Tuning a minibinder against a retrotransposon gag domain

The starting design is a helical minibinder of 94 residues that lays two helices against a retrotransposon gag domain-containing protein from Pterygota. Every structure here is predicted, and every outcome is computed from those structures rather than measured.

Target: MMLTEPGAVPEGSRVRMKPPHFDGKSSWTNYIRQFEAAAKANGWAPEEKATALTLTLRGDATDILQTLSPNEQEDYEALVKHLELRYGQTHLEHVYHSQLKNRCQKSNETLQEFEADIARLVRLAYPATPTTVMERLAQDRL

Starting design: SSLAKALDEALEEQIKGMLKDVISQVKIAMKLIKNDSVSPEAKELAKEAVKELVKEFINDAQTLLNQISDPEKRERVAKSIVKEFLEELKKIFN

Predicted complex (target, then binder):
């Protein structure tokens, strides 16, 4: 029986796994699972994983680099910890955004109750938005 | 209006933050590329990632610049960002 060990699968025919990008809008849990699968397939050491993860960051997610010390930027565990703290609830933010878009006053709900729930949903759906900008946008609509 | 000015200021700060972020990413990538213990394959992936990051930064910054409502501020921010970006890249690659 021919084994598919080194001679059967030439190096040039193997597919290297390119990790996906992370922009802070998709599920962090799904992203990090995909990233670690790619890192394992590529055989990356921890320093290589730290740099690769940093280089896959896009959009809002790149802001994390400004909150990290230089040592933390090169430490894969630290990078993952900070990204998970910021984005570990990204699917919940998307859920709250959908709830906000679909929210209508209920028949047994006072206006005050409705407005309070809207304010709560805005804070949950857009936690990174500066309060002063949101307040000015709301005031301008009046 | 005061809302338009506040939004323009927020856009400028966002573009400046994006510049700082991409420069940090390029610096980190160059450190890996210079590390003799790193595989040639990882170095090549890092080089390709840097090129992609730079292209994406340019496109994203242009998109945000187009949202600045004051045309004089838009031009000033654009010139400042281009100048700073090129100066920082020269430092990293020299």
């Amino acid at each position: 029986m021919m084994l598919t060990e080194p001679g059967a699968v030439p190096e040039g025919s193997r597919v290297r796994m390119k990790p996906p990008h992370f922009d802070g809008k998709s599920s962090w849990t799904n992203y990090i699972r995909q990233f670690e699968a790619a890192a394992k397939a590529n055989g990356w050491a921890p320093e290589e994983k730290a740099t690769a993860l940093t280089l896959t960051l896009r959009g809002d997610a790149t802001d994390i680099l400004q909150t990290l010390s230089p040592n933390e930027q090169e430490d894969y565990e630290a990078l993952v910890k900070h990204l998970e703290l910021r984005y570990g609830q990204t699917h919940l933010e998307h859920v709250y955004h959908s709830q906000l878009k679909n929210r209508c006053q209920k028949s047994n709900e006072t206006l005050q109750e409705f407005e309070a729930d809207i304010a709560r949903l805005v804070r949950l759906a857009y936690p990174a938005t500066p309060t002063t900008v949101m307040e000015r946008l709301a005031q301008d609509r009046l | 209006s005061s809302l338009a000015k506040a939004l323009d200021e927020a856009l400028e700060e966002q573009i400046k933050g994006m510049l700082k972020d991409v420069i940090s990413q390029v610096k980190i990538a160059m450190k890996l590329i210079k590390n003799d213990s790193v595989s040639p394959e990882a170095k090549e992936l890092a080089k390709e990632a840097v090129k992609e990051l730079v292209k994406e930064f340019i496109n994203d910054a242009q998109t945000l610049l187009n949202q600045i409502s004051d045309p004089e501020k838009r031009e000033r921010v654009a010139k400042s960002i281009v100048k700073e970006f090129l100066e920082e890249l020269k430092k990293i690659f020299n």

On the binder's first helix, Asp21 and Gln25 form hydrogen bonds, while Ile28, Ala29 and Leu32 cover a target patch around Thr51, Thr54 and Leu55. A binder loop passes the target's Glu48. On the second helix, Leu45 meets the target's Trp44, and Glu52 and Glu56 pair with the target's Arg58. Each design is built on and compared with the best so far, called the reference.

Q: Binder Asp21 hydrogen-bonds to the target's Thr62 and Gln66, close to its Asp63, while binder Pro40 has no lasting contact. What does D21N+P40D do?

A: Computed binding goes up sharply, and both mutations enter the reference. Asn21 keeps those hydrogen bonds and adds one to the target's Asp63, while Asp40 finds no steady partner. Relief of repulsion between two acids is a likely reason, though neither mutation is tested alone.

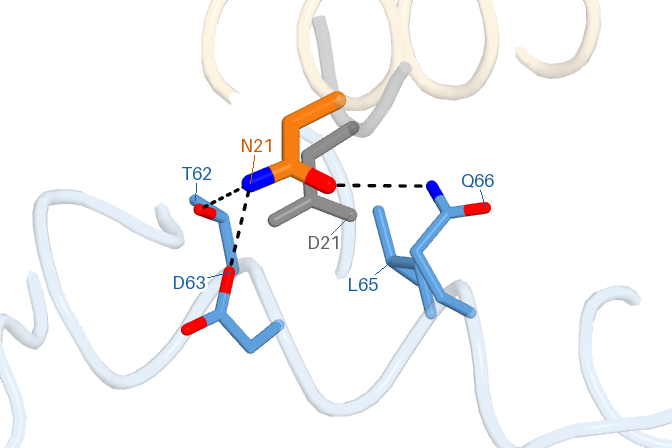
D21N beside target Thr62, Asp63 and Gln66, with the old side chain gray, the new one orange and target residues blue. The close-ups each come from a single predicted structure, whose polar contacts are dashed; only those that persist from model to model count as bonds in the text.

Q: Binder Gln25 hydrogen-bonds to the target backbone at Thr54 and Leu57, and binder Glu56 forms a salt bridge with target Arg58. How does Q25L+E56S fare?

A: It is predicted to weaken binding greatly. The binder shifts, Leu25 rests against the target's Thr54, Thr62 and Leu65, and Ser56 holds nothing. Losing the backbone bonds, the salt bridge or both could be responsible.

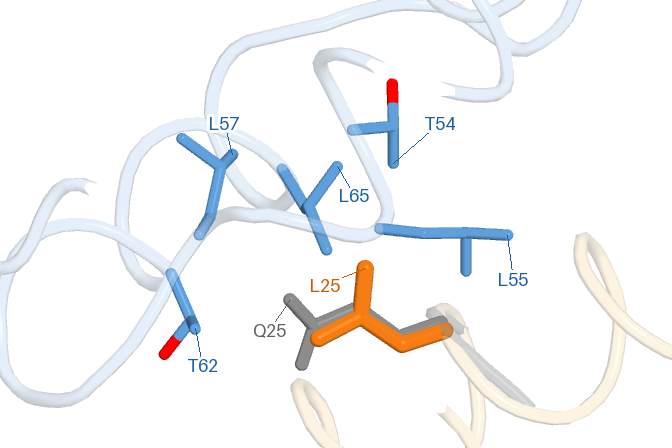
Q25L near target Thr54, Leu57 and Leu65, with the old binder overlaid on the new pose.

Q: Binder Asn21 hydrogen-bonds to the target's Thr62, Asp63 and Gln66. What happens with N21R?

A: Computed binding goes down. Arg21 forms a salt bridge with the target's Asp63 and bonds to its Gly59 backbone, but lets go of Gln66. A short amide seems to fit this polar cluster better than a long, charged side chain.

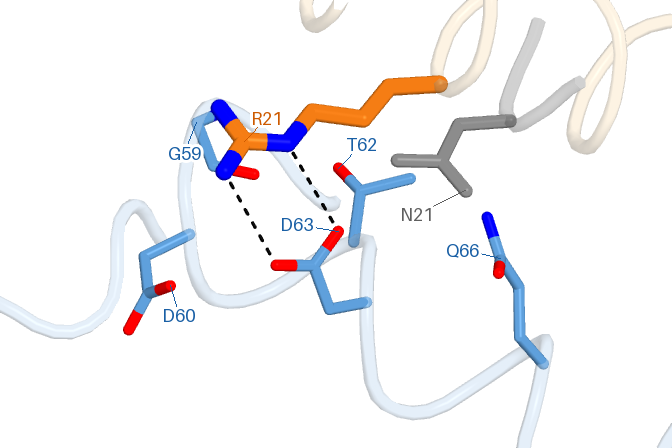
N21R among target Gly59, Thr62, Asp63 and Gln66.

Q: Besides its backbone bonds, binder Gln25 lies against the target's Thr54 and Leu65. What about Q25H?

A: Computed binding falls steeply, and the binder cannot be placed reliably, so its new contacts are unknown. A rigid ring may be unable to reproduce glutamine's hydrogen-bond geometry.

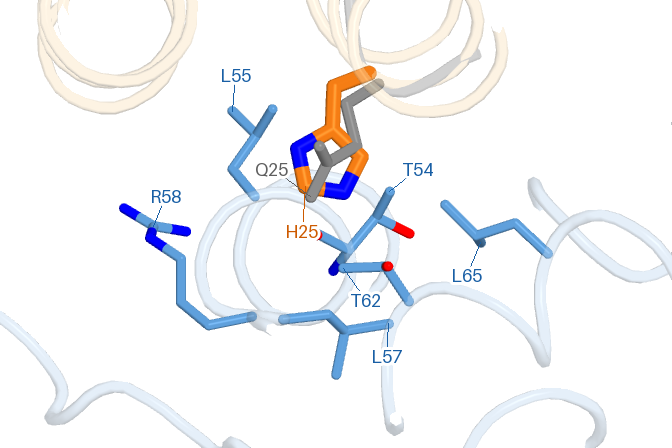
Q25H overlaid on the earlier pose, near target Thr54, Leu57 and Leu65.

Q: Binder Ile28 nestles against the target's Thr51, Thr54 and Gln73. What follows from I28Y?

A: The mutation is predicted to weaken binding severely. No trustworthy arrangement emerges to explain this, though tyrosine may be too large for the space.

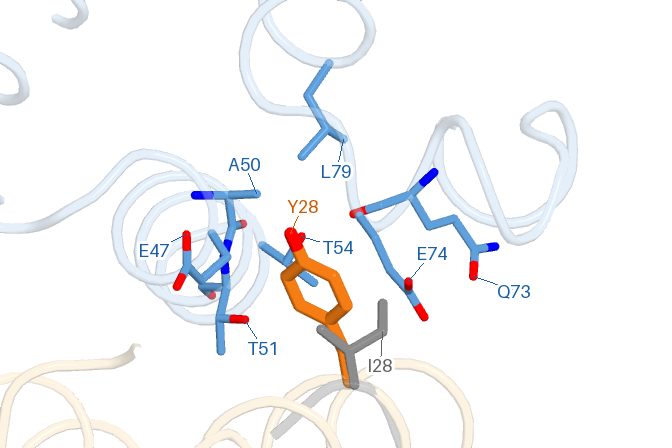
I28Y overlaid on the earlier pose, near target Thr51, Thr54 and Gln73.

Q: Ala46, on the binder's second helix, only grazes the target's Leu55. How does A46Y turn out?

A: Computed binding goes down. Tyr46 reaches the target's Glu48, Thr51 and Leu55 and bonds to the Glu48 backbone, but binder Leu45 loses a contact with target Arg16. Accommodating the ring may disturb nearby packing.

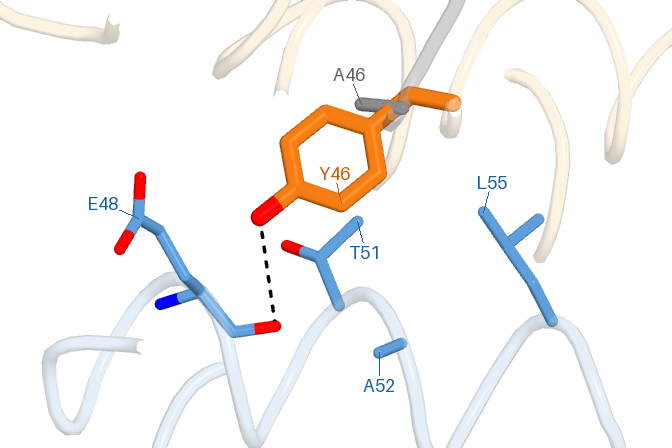
A46Y facing target Glu48, Thr51, Ala52 and Leu55.

Q: Binder Leu45 leans on the target's Arg16 and Trp44. What does L45F do?

A: It is predicted to strengthen binding greatly and joins the reference. Phe45 contacts the target's Pro19, Trp44, Ala52 and Leu55, and probably fills this hydrophobic pocket more fully. Nearby, binder Ser39 and Glu41 gain hydrogen bonds to target Glu48 and Trp44, respectively.

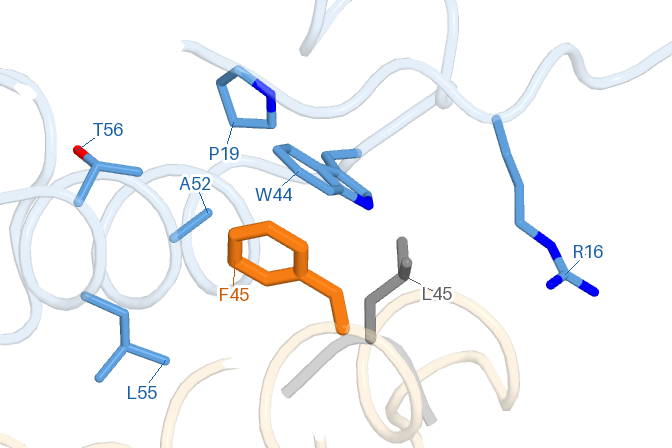
L45F among target Pro19, Trp44, Ala52 and Leu55.

Q: Farther along that helix, binder Leu53 touches the target's Arg58. What comes of L53I?

A: Computed binding is about unchanged, and the reference keeps leucine. Ile53 contacts the target's Leu55 as well as Arg58, but the two similar side chains appear to serve equally well.

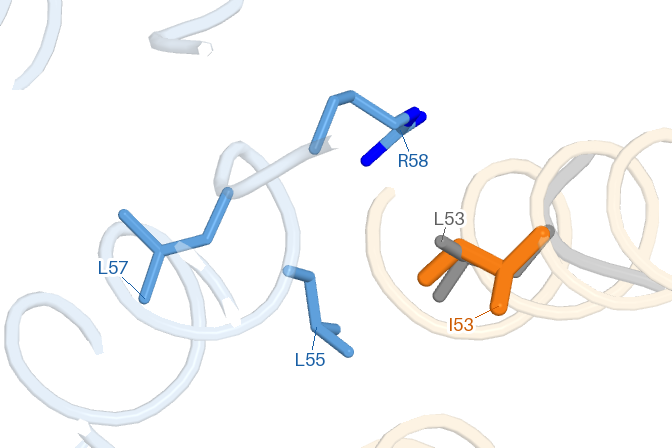
L53I beside target Leu55, Leu57 and Arg58.

Q: Binder Glu41 touches the target's Asn42 and hydrogen-bonds to its Trp44. How does E41L compare?

A: Computed binding stays roughly level, so the mutation is not kept. Leu41 lies against the target's Arg16 and Asn42, and this packing may offset the lost hydrogen bond.

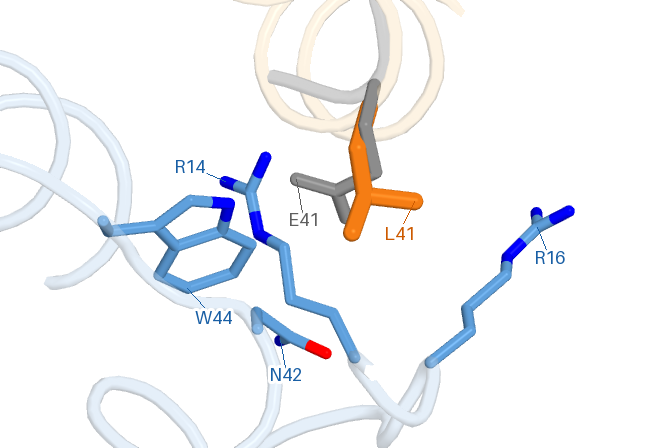
E41L near target Arg16, Asn42 and Trp44.

Q: Binder Gln25 now touches the target's Thr62 and Leu65 while still bonding to its backbone. What is the effect of Q25I?

A: It is predicted to weaken binding. Ile25 touches the target's Thr54, Leu55, Thr62 and Leu65, but its side chain cannot form hydrogen bonds. Covering polar backbone groups without satisfying them is probably costly.

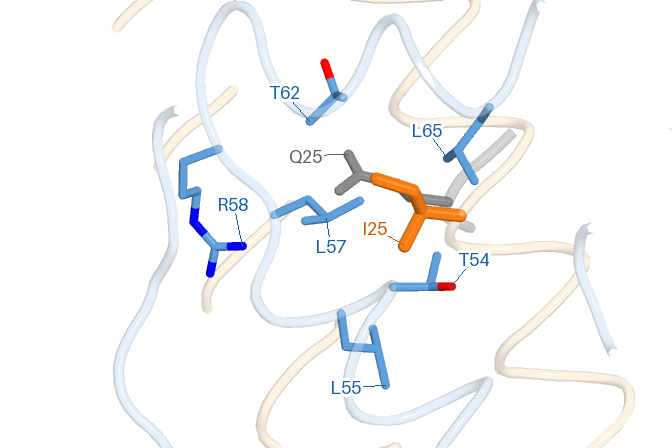
Q25I among target Thr54, Leu55, Leu57, Thr62 and Leu65.

Q: Binder Phe45 sits among the target's Pro19, Trp44, Ala52 and Leu55. What happens with F45Q?

A: Computed binding goes down sharply. Gln45 merely brushes the target's Arg16, Asn42 and Trp44, and the binder loop loses its hold on target Glu48. A polar amide seems a poor substitute for a ring in this greasy pocket.

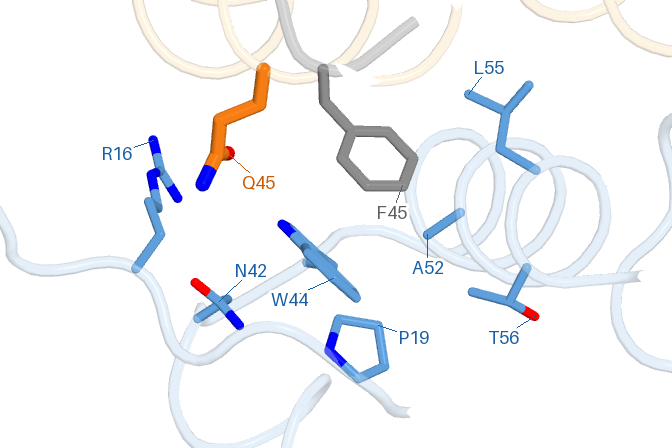
F45Q with target Arg16, Pro19, Trp44, Ala52 and Leu55.

Q: Binder Glu41 still rests against the target's Asn42 and Trp44. What does E41S bring?

A: Computed binding goes up, making this design the reference. Ser41 keeps the hydrogen bond to target Trp44 and touches the target loop at Arg14 and Val15. Binder Asp40 and Glu44 also gain contacts with that loop. A small polar residue may let it settle closer.

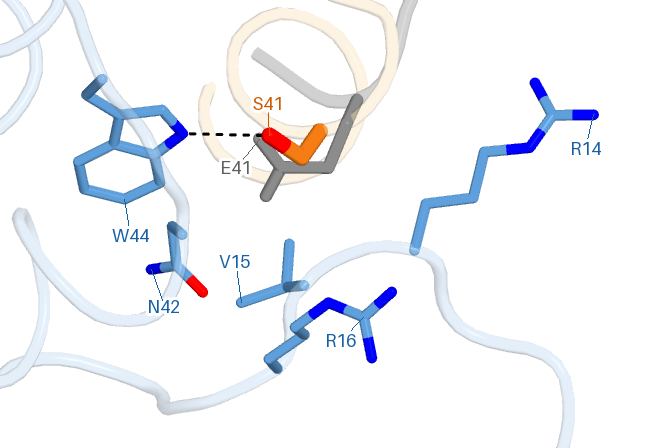
E41S beside target Arg14, Val15, Asn42 and Trp44.

Q: Binder Asp40 now has a salt bridge with the target's Arg14. How does D40V fare?

A: Predicted binding hardly moves, and Asp40 stays. Val40 only skims the target's Gly12 and Ser13, which suggests that this salt bridge contributes little.

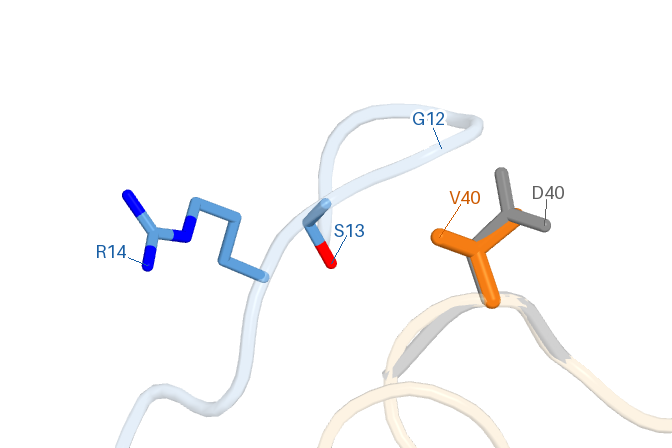
D40V near target Gly12, Ser13 and Arg14.

Q: With Ser41 in the binder, Gln25 still bonds to the target backbone at Thr54 and Leu57. What does Q25I do in this setting?

A: Computed binding goes down again. Ile25 makes the same contacts as before, and binder Ser24 loses a hydrogen bond to target Gln66. The gains on the other helix apparently do not make the backbone bonds dispensable.

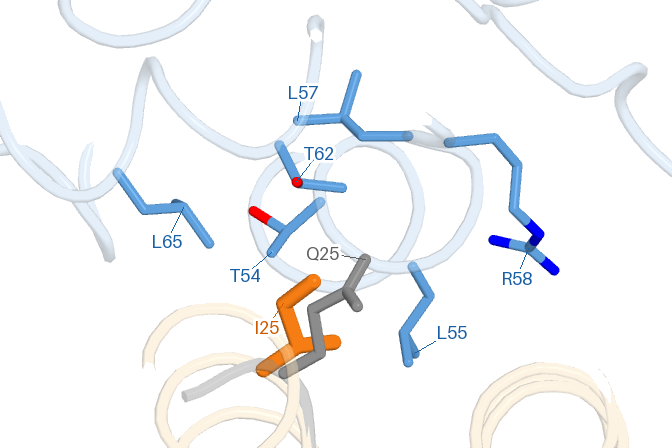
Q25I with target Thr54, Leu55, Leu57, Thr62 and Leu65.

Q: Binder Ser41 contacts the target's Arg14, Val15 and Trp44, and binder Glu52 forms salt bridges with target Lys18 and Arg58. What about S41D+E52N?

A: The pair is predicted to weaken binding. Asp41 scarcely reaches serine's former partners, and neutral Asn52 has no stable contact. Either loss could explain the result.

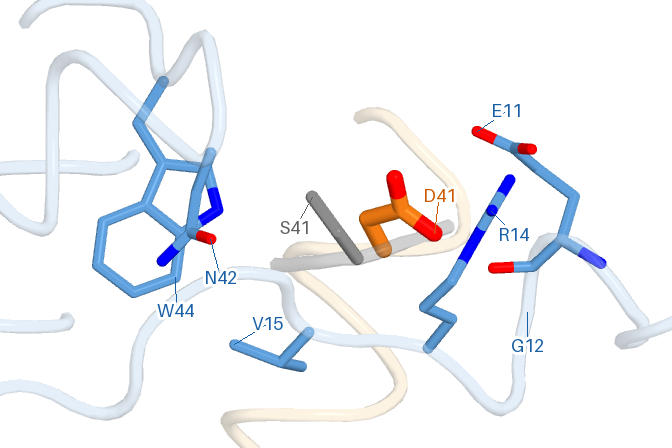
S41D near target Arg14, Val15 and Trp44.

Q: Binder Ala42, early in the second helix, lies against the target's Trp44 and Glu48. What follows from A42R?

A: Computed binding goes down. Arg42 pairs with the target's Glu48, bonds to its Thr51 and reaches its loop, but binder Gln25, Ile28 and Leu32 each lose a contact. Making room for arginine probably unsettles the first helix.

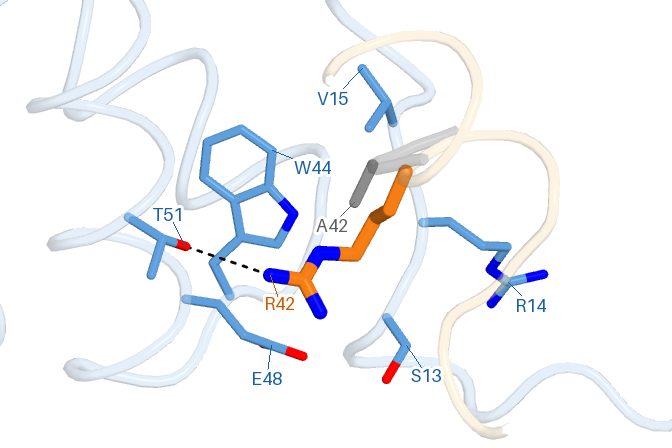
A42R near target Arg14, Trp44, Glu48 and Thr51, with the old binder overlaid on the new pose.

Q: Starting from the same alanine, next to the target's Trp44 and Glu48, how does A42E compare?

A: It is predicted to weaken binding greatly. Glu42 bonds to the target's Thr51 and Ala52 backbone, while binder Ile28 slips off target Thr54 and Gln73. Extra bulk again seems costly, probably compounded by placing an acid against target Glu48.

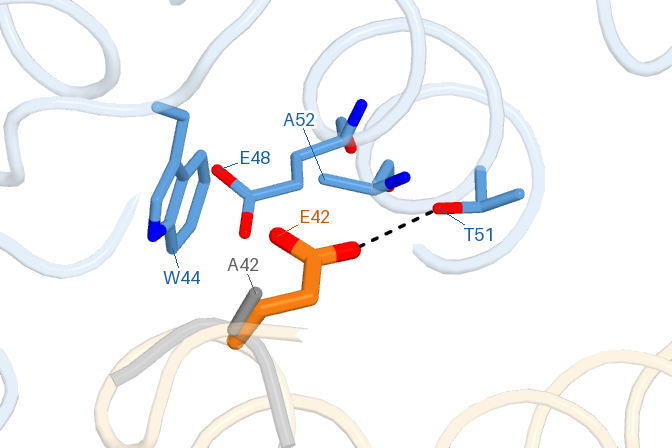
A42E among target Trp44, Glu48, Thr51 and Ala52.

The best design overall carries D21N+P40D+E41S+L45F. Its computed binding is far stronger than that of the start, and its interface is predicted with confidence.

Final design: SSLAKALDEALEEQIKGMLKNVISQVKIAMKLIKNDSVSDSAKEFAKEAVKELVKEFINDAQTLLNQISDPEKRERVAKSIVKEFLEELKKIFN

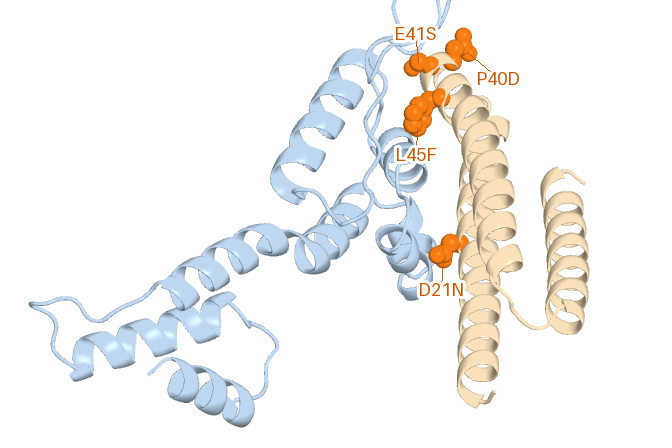
The whole final complex, with the target pale blue, the binder pale orange and side chains that differ from the start as orange spheres.

The predictions favor a polar anchor on the binder's first helix and a hydrophobic one on its second: glutamine at 25, bonding to the target backbone at Thr54 and Leu57, and phenylalanine at 45, filling the pocket by target Pro19, Trp44 and Ala52. In support, they favor a neutral amide at binder position 21, facing target Asp63 and Gln66, and serine at 41, beside the target loop. The best design also retains isoleucine at 28 and glutamates at 52 and 56 facing target Arg58, although neither acid is tested alone. Binder positions 40 and 53 tolerate the substitutions tried.

The predictions argue against replacing binder Gln25, making position 45 polar, or putting arginine at 21 or tyrosine at 28. They also favor keeping binder positions 42 and 46 small, and especially avoiding an acid at 42. Larger side chains at those two sites make new contacts, yet computed binding goes down.